# Side-chain requirements for a minibinder against a Lin0512 family protein

The site on this bacterial Lin0512 family protein poses a problem of mixed chemistry. A binder has to cover a patch of aliphatic and aromatic side chains while accommodating the charged residues and polar backbone around it. Here a 72-residue minibinder is mutated in steps, each made on the best design so far, called the parent sequence. All structures and effects come from computation, not from experiment.

Target sequence: MKRFVIEFGTGIDFHGQNFTGAAQKAVKDAISHSCLCGLTEIVGLKDLNDMIVEVTVAVPEPEKVNQGKVLEVIPFGRKTIKVINGGMQVSGLFIPALGDSDDSIVVANACVEVKVN

Starting binder sequence: SFKEEVDRMNKKELLEFLERIVREELKDPEIKERVLRSVKVQVDGPENWGIPPSMVYDNVKKLIEEAKKEEQ

This is the structural model for those sequences.
Amino acid sequence: MKRFVIEFGTGIDFHGQNFTGAAQKAVKDAISHSCLCGLTEIVGLKDLNDMIVEVTVAVPEPEKVNQGKVLEVIPFGRKTIKVINGGMQVSGLFIPALGDSDDSIVVANACVEVKVN
Amino acid sequence: SFKEEVDRMNKKELLEFLERIVREELKDPEIKERVLRSVKVQVDGPENWGIPPSMVYDNVKKLIEEAKKEEQ
């Protein structure tokens, strides 16, 4: 398999421990910066399912990520995901002091790699 | 041609067109909802990687055919 593009993104969620939401935003950010015109004009791709999409997301608590929902952000291709430890988690203004909810701010990072045969 | 007609659709037109096809072709509410979410992402996602509307249409047709097998 040959690499076509590697894209990076960042996602921030301001409302509790929404690691899935932050990961989704990070993936959406990663895929927002390019047009893959070379897939059709150079590679000659006729079937979008021939595109391989390998997603890596980094979050503070990887096991809390709904991987399927993160992959749903990707519009085309045969998708795989790996979730690793990373990103950032910080307390918001009210999270520890209020005790009623976890208002932590979560930052996720994403890497999306598109490959073709 | 049909391909040219589809390629001239804007995002709103394409989304409405594809959603109508999904609703006509699929029966199971849970499967239908999942496929409709995928259609929205393919049409309305960030720049959709510049994929032409006719290729989106072709991919949605394949998605519907796979979903029909799942309904069996």

In the starting model, binder helix 3 sets W49 among target I31, L36, M51, V53, I74, P75 and V114, while the following loop and helix 4 cover target L48 and F76. Binder R37 and K62 form salt bridges with target E72 and D47, respectively.

## 1. G45->N

Binder G45, in helix 3, has no stable contact with the target. With asparagine here, the design ranks far higher and becomes the parent sequence.

N45 rests against target F76. The backbone hydrogen bond to target L36 passes from binder W49 to N48, and the backbone of binder G50 gains one to target T40. Filling the space beside the aromatic ring may help seat this whole segment.

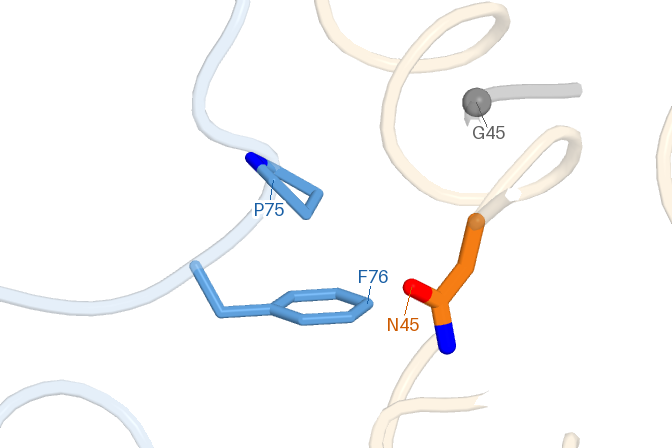
G45->N near target P75 and F76, with the old residue in gray, the new in orange and target residues in blue. Dashes in these pictures mark polar contacts in a single prediction; the text follows the consensus of the predictions, so the two can differ.

## 2. Q42->W and N48->A

In binder helix 3, Q42 lies against target P75 and F76, and N48 bonds through its backbone to target L36. The double mutant scores below the parent sequence and is set aside.

The binder shifts: W42 touches target P75 and hydrogen-bonds to the backbone of target E72, while A48 meets target I31. Hydrogen bonds appear to target S32 and E7, but binder V41, W49 and G50 lose their respective contacts with target P75, F76 and T40. The gains apparently fail to offset these losses.

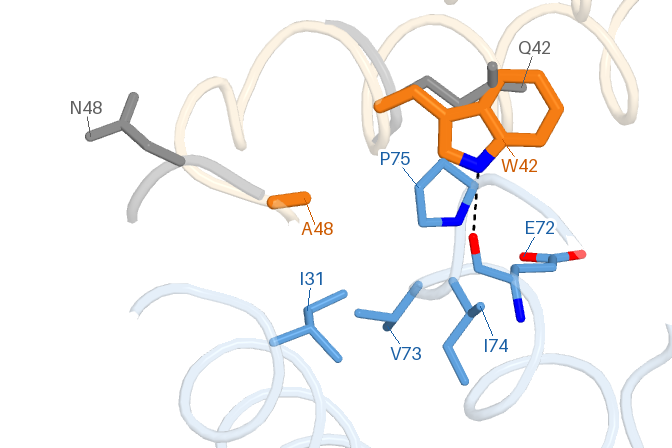
Q42->W and N48->A near target I31, E72 and P75, with the old binder laid onto the new pose.

## 3. R37->W and M55->Y

Binder R37, in helix 3, pairs with target E72 close to the like-charged K69. Binder M55, in helix 4, touches target T40, K46 and L48. Predicted binding is greatly reduced, and no reliable pose emerges. Loss of the salt bridge or a poor fit of either rigid ring could be responsible.

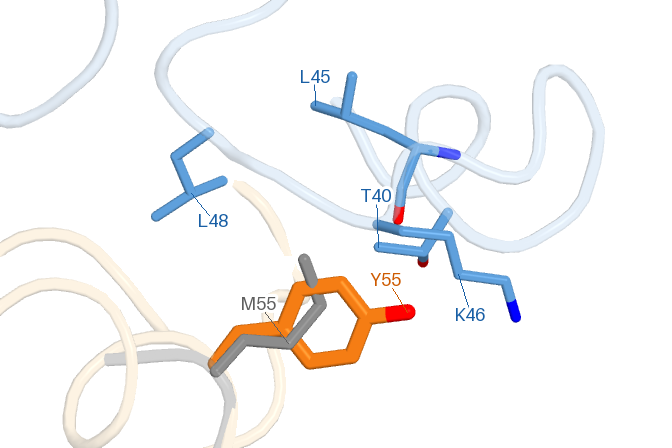
M55->Y laid onto the earlier pose, beside target T40, K46 and L48.

## 4. N45->R and E47->K

Both mutations make binder helix 3 more positive, at N45, which contacts target F76, and E47, which grazes target C35. The variant ranks far lower and cannot be placed with certainty. Arginine may be too long for its space, or the added charge may be unfavorable.

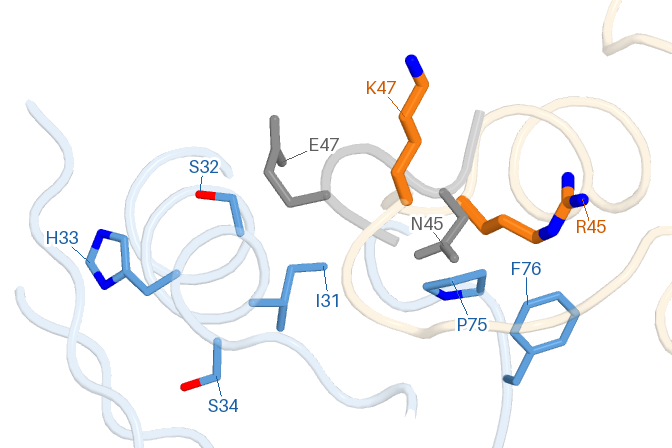
N45->R and E47->K near target I31 to S34, P75 and F76.

## 5. N10->S

Binder N10 sits in a loop and makes no persistent target contact. Serine here is predicted to impair binding severely. S10 likewise stays clear of the target, yet the hydrogen bond from binder G50 to target T40 disappears. Local contacts do not explain this distant effect.

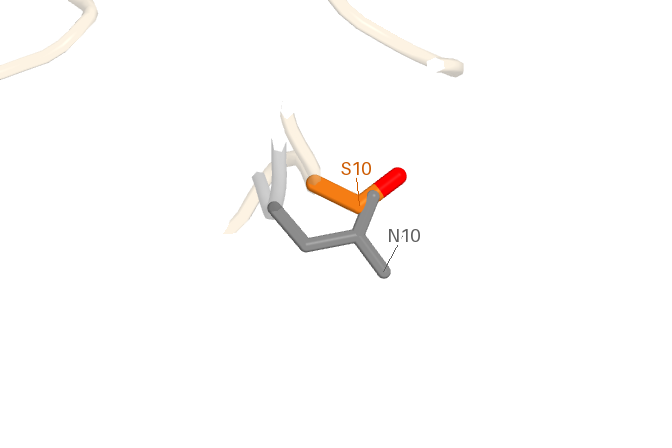
N10->S, with no target residue near enough to draw.

## 6. Y57->R

Binder Y57 belongs to helix 4 and has no steady partner on the target. The modelled interaction gets much weaker with arginine, and the pose becomes uncertain. No lost target contact accounts for this, though the aromatic ring may support the binder's own fold.

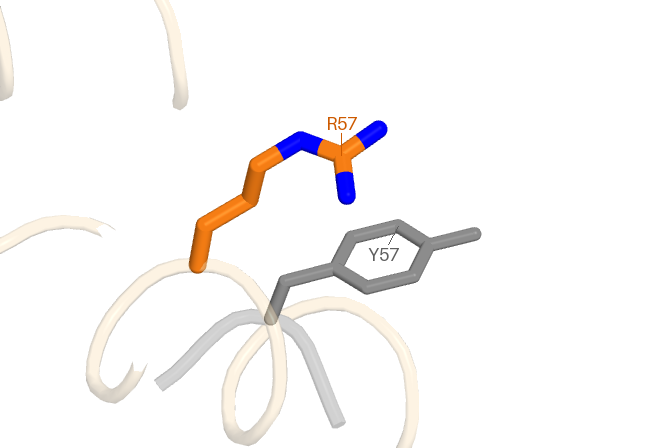
Y57->R, with no target residue within drawing range.

## 7. I51->L

Binder I51, in the loop between helices 3 and 4, lies against target L48 and F76. Its isomer leucine scores far below it and yields no dependable pose. Since hydrophobicity hardly changes, the β-branched shape of isoleucine is probably what suits this position.

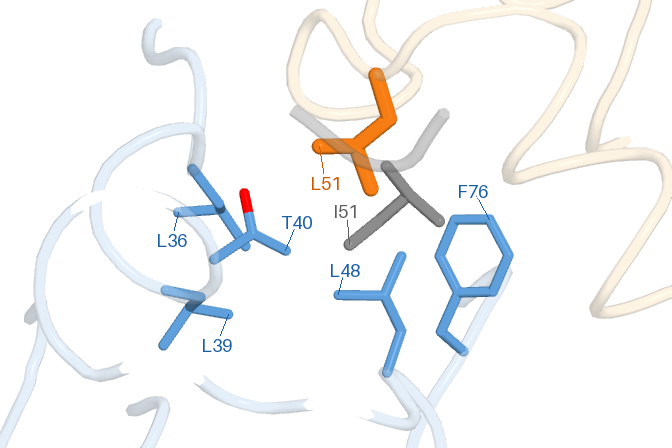
I51->L among target L36, L39, T40, L48 and F76.

## 8. R37->G and V41->I

In binder helix 3, R37 supplies the salt bridge to target E72 and V41 touches target P75. Together the mutations sharply reduce predicted binding, leaving the pose unresolved. Glycine removes the charge and tends to destabilize helices, while isoleucine could crowd the proline; either may contribute.

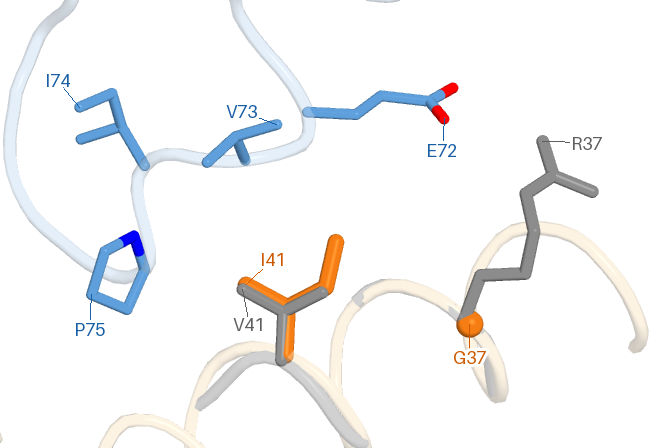
R37->G and V41->I laid onto the earlier pose, beside target E72 to P75.

## 9. G50->Q

Binder G50 follows helix 3 and hydrogen-bonds through its backbone to target T40. The glutamine variant ranks far lower, with no well-defined placement. Glycine readily adopts backbone angles that strain other residues, and this turn may depend on them.

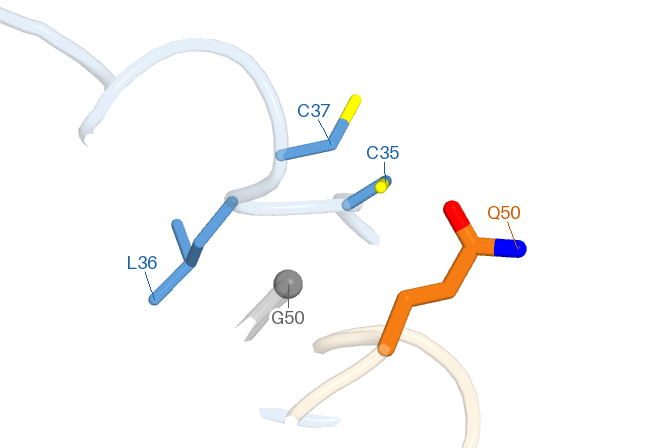
G50->Q beside target C35, L36 and C37.

## 10. W49->Y and I51->T

Binder W49 nestles among target I31, L36, M51, V53, P75, F76 and V114, while binder I51 covers target L48 and F76. The pair is predicted to impair binding greatly, and no trustworthy complex results. Both replacements are smaller and more polar, so they probably fill this nonpolar region poorly.

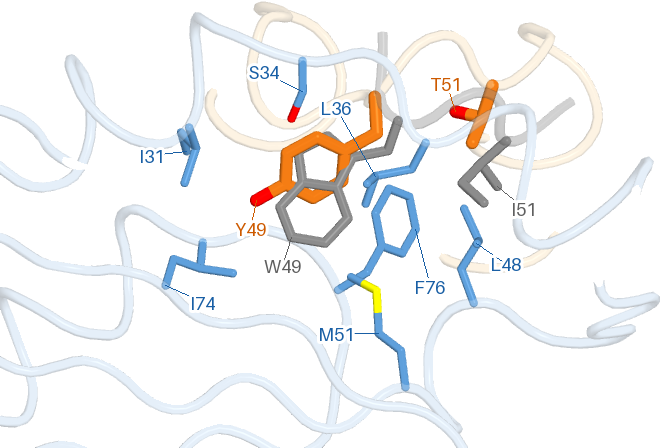
W49->Y and I51->T among target I31, L36, L48, M51 and F76.

## 11. W49->L and N59->R

Binder W49 occupies the hydrophobic cluster, and N59, in binder helix 4, leans on target L48. This variant scores far below the parent sequence and lacks a settled pose. Leucine may leave part of the indole's space empty, but the long, charged arginine could also be at fault.

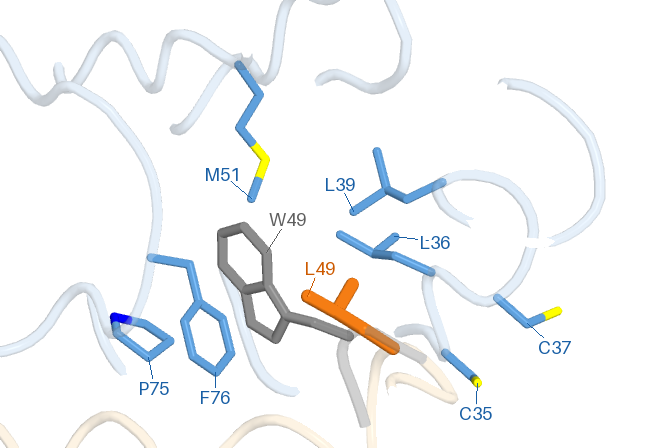
W49->L laid onto the earlier pose, near target L36, M51, P75 and F76.

## 12. N59->S

Binder N59, which contacts target L48, is now changed alone. With serine the modelled interaction gets far weaker, and its geometry is unclear. The shorter side chain may no longer reach the leucine.

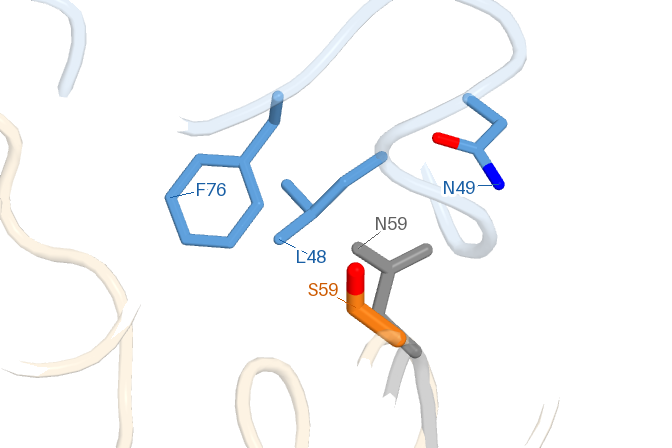
N59->S near target L48, N49 and F76.

## 13. N10->S and P46->M

Binder N10 has no lasting target contact, and P46, in binder helix 3, only brushes target S32. Predicted binding is greatly improved, and both mutations enter the parent sequence.

S10 remains away from the interface, while M46 lightly touches target F76. Because N10->S alone ranks far lower in step 5, the gain points to P46->M, at least alongside S10. So slight a contact hardly explains it; replacing proline may instead relax the helix backbone.

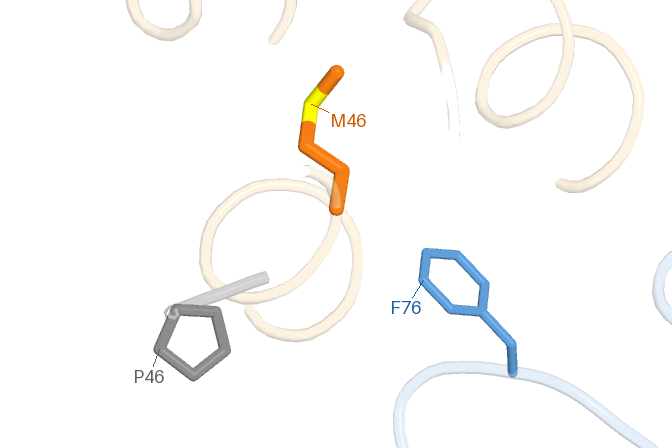
P46->M near target F76, with the old binder laid onto the new pose.

## 14. N48->S and V56->S

Binder N48 shares a backbone hydrogen bond with target L36, and V56, in binder helix 4, rests on target F76. Against the new parent sequence, the variant ranks far lower, and its placement is unreliable. Serine could disturb the end of helix 3 at position 48 or remove nonpolar cover at position 56.

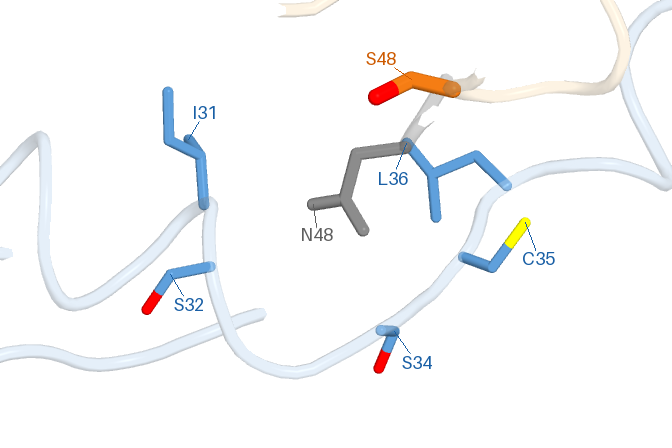
N48->S laid onto the earlier pose, near target I31, C35 and L36.

## 15. V41->M and M55->Y

Binder V41 meets target P75, while binder M55 spans target T40, K46 and L48. Enlarging both makes the modelled interaction much weaker, with no credible pose. Crowding is a plausible cause. M55->Y also appears in step 3, but it is never tested alone.

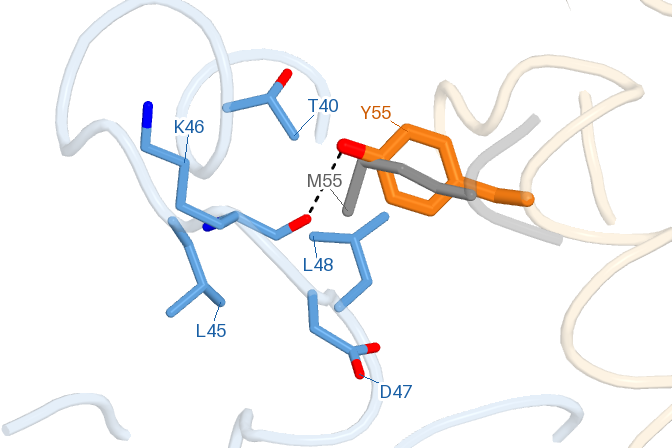
M55->Y beside target T40 and L45 to L48.

## 16. K62->Y

Binder K62, in helix 4, forms a salt bridge with target D47. Tyrosine scores far below lysine and leaves the binding mode undetermined. A neutral ring cannot replace the charge pairing, which is the likely reason.

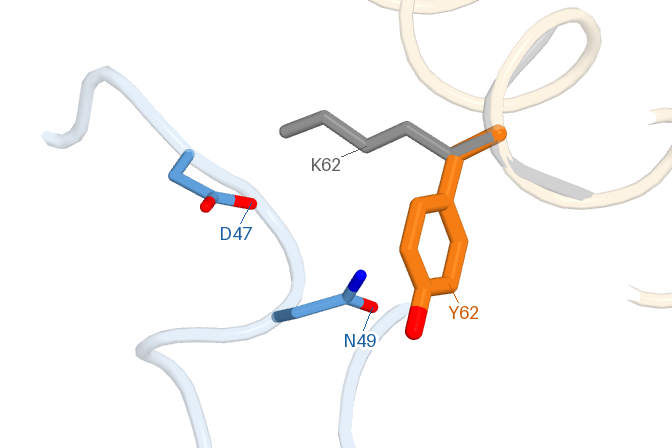
K62->Y laid onto the earlier pose, near target D47 and N49.

## 17. N48->S

Binder N48, the backbone partner of target L36, is mutated on its own. Predicted binding is essentially unchanged, and the parent sequence is retained.

S48 keeps the hydrogen bond, as befits a contact between main-chain atoms. This suggests that V56->S drives the loss in step 14.

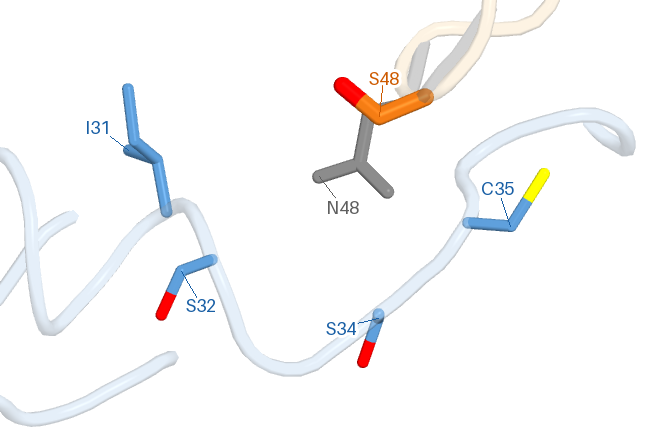
N48->S near target I31, S32, S34 and C35.

## What the target wants from a binder

The best design comes from step 13. It carries N10->S, G45->N and P46->M, ranks far higher than the start and has a confidently predicted interface.

Final binder sequence: SFKEEVDRMSKKELLEFLERIVREELKDPEIKERVLRSVKVQVDNMENWGIPPSMVYDNVKKLIEEAKKEEQ

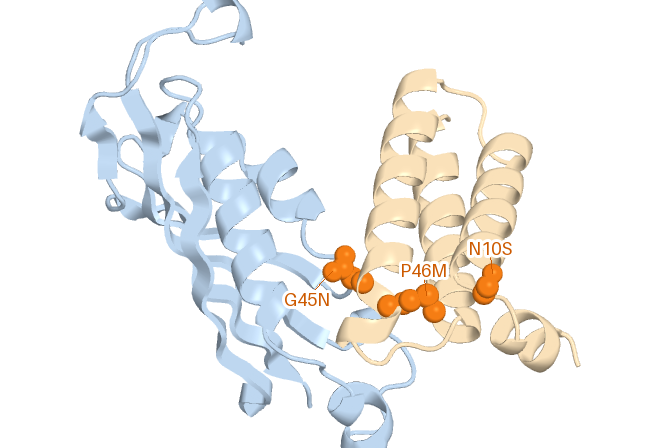
The final complex, with the target in pale blue, the binder in pale orange and side chains that differ from the start as orange spheres.

The predictions favor a closely fitted nonpolar center: tryptophan at binder position 49 in the hydrophobic cluster, isoleucine at 51 against target L48 and F76, and valine at 56 on that same phenylalanine. Around it, binder V41, Q42 and N45 cover target P75, while the flexible M55 and the amide of N59 on the binder meet target L48.

They also favor asparagine over glycine at binder position 45, methionine over proline at 46, and glycine at 50, whose backbone bonds to target T40. Binder position 48 bonds through its backbone too and accepts asparagine or serine. At the edges, the favored design keeps lysine at 62 opposite target D47 and arginine at 37 opposite target E72, although only the lysine is tested alone.

The predictions argue against smaller or more polar residues in the center, removal of the salt-bridging charges and, less certainly, extra bulk at binder positions 41, 42 and 55. Even an isomeric swap at binder I51, or a change without direct target contact such as Y57->R, can greatly reduce predicted binding.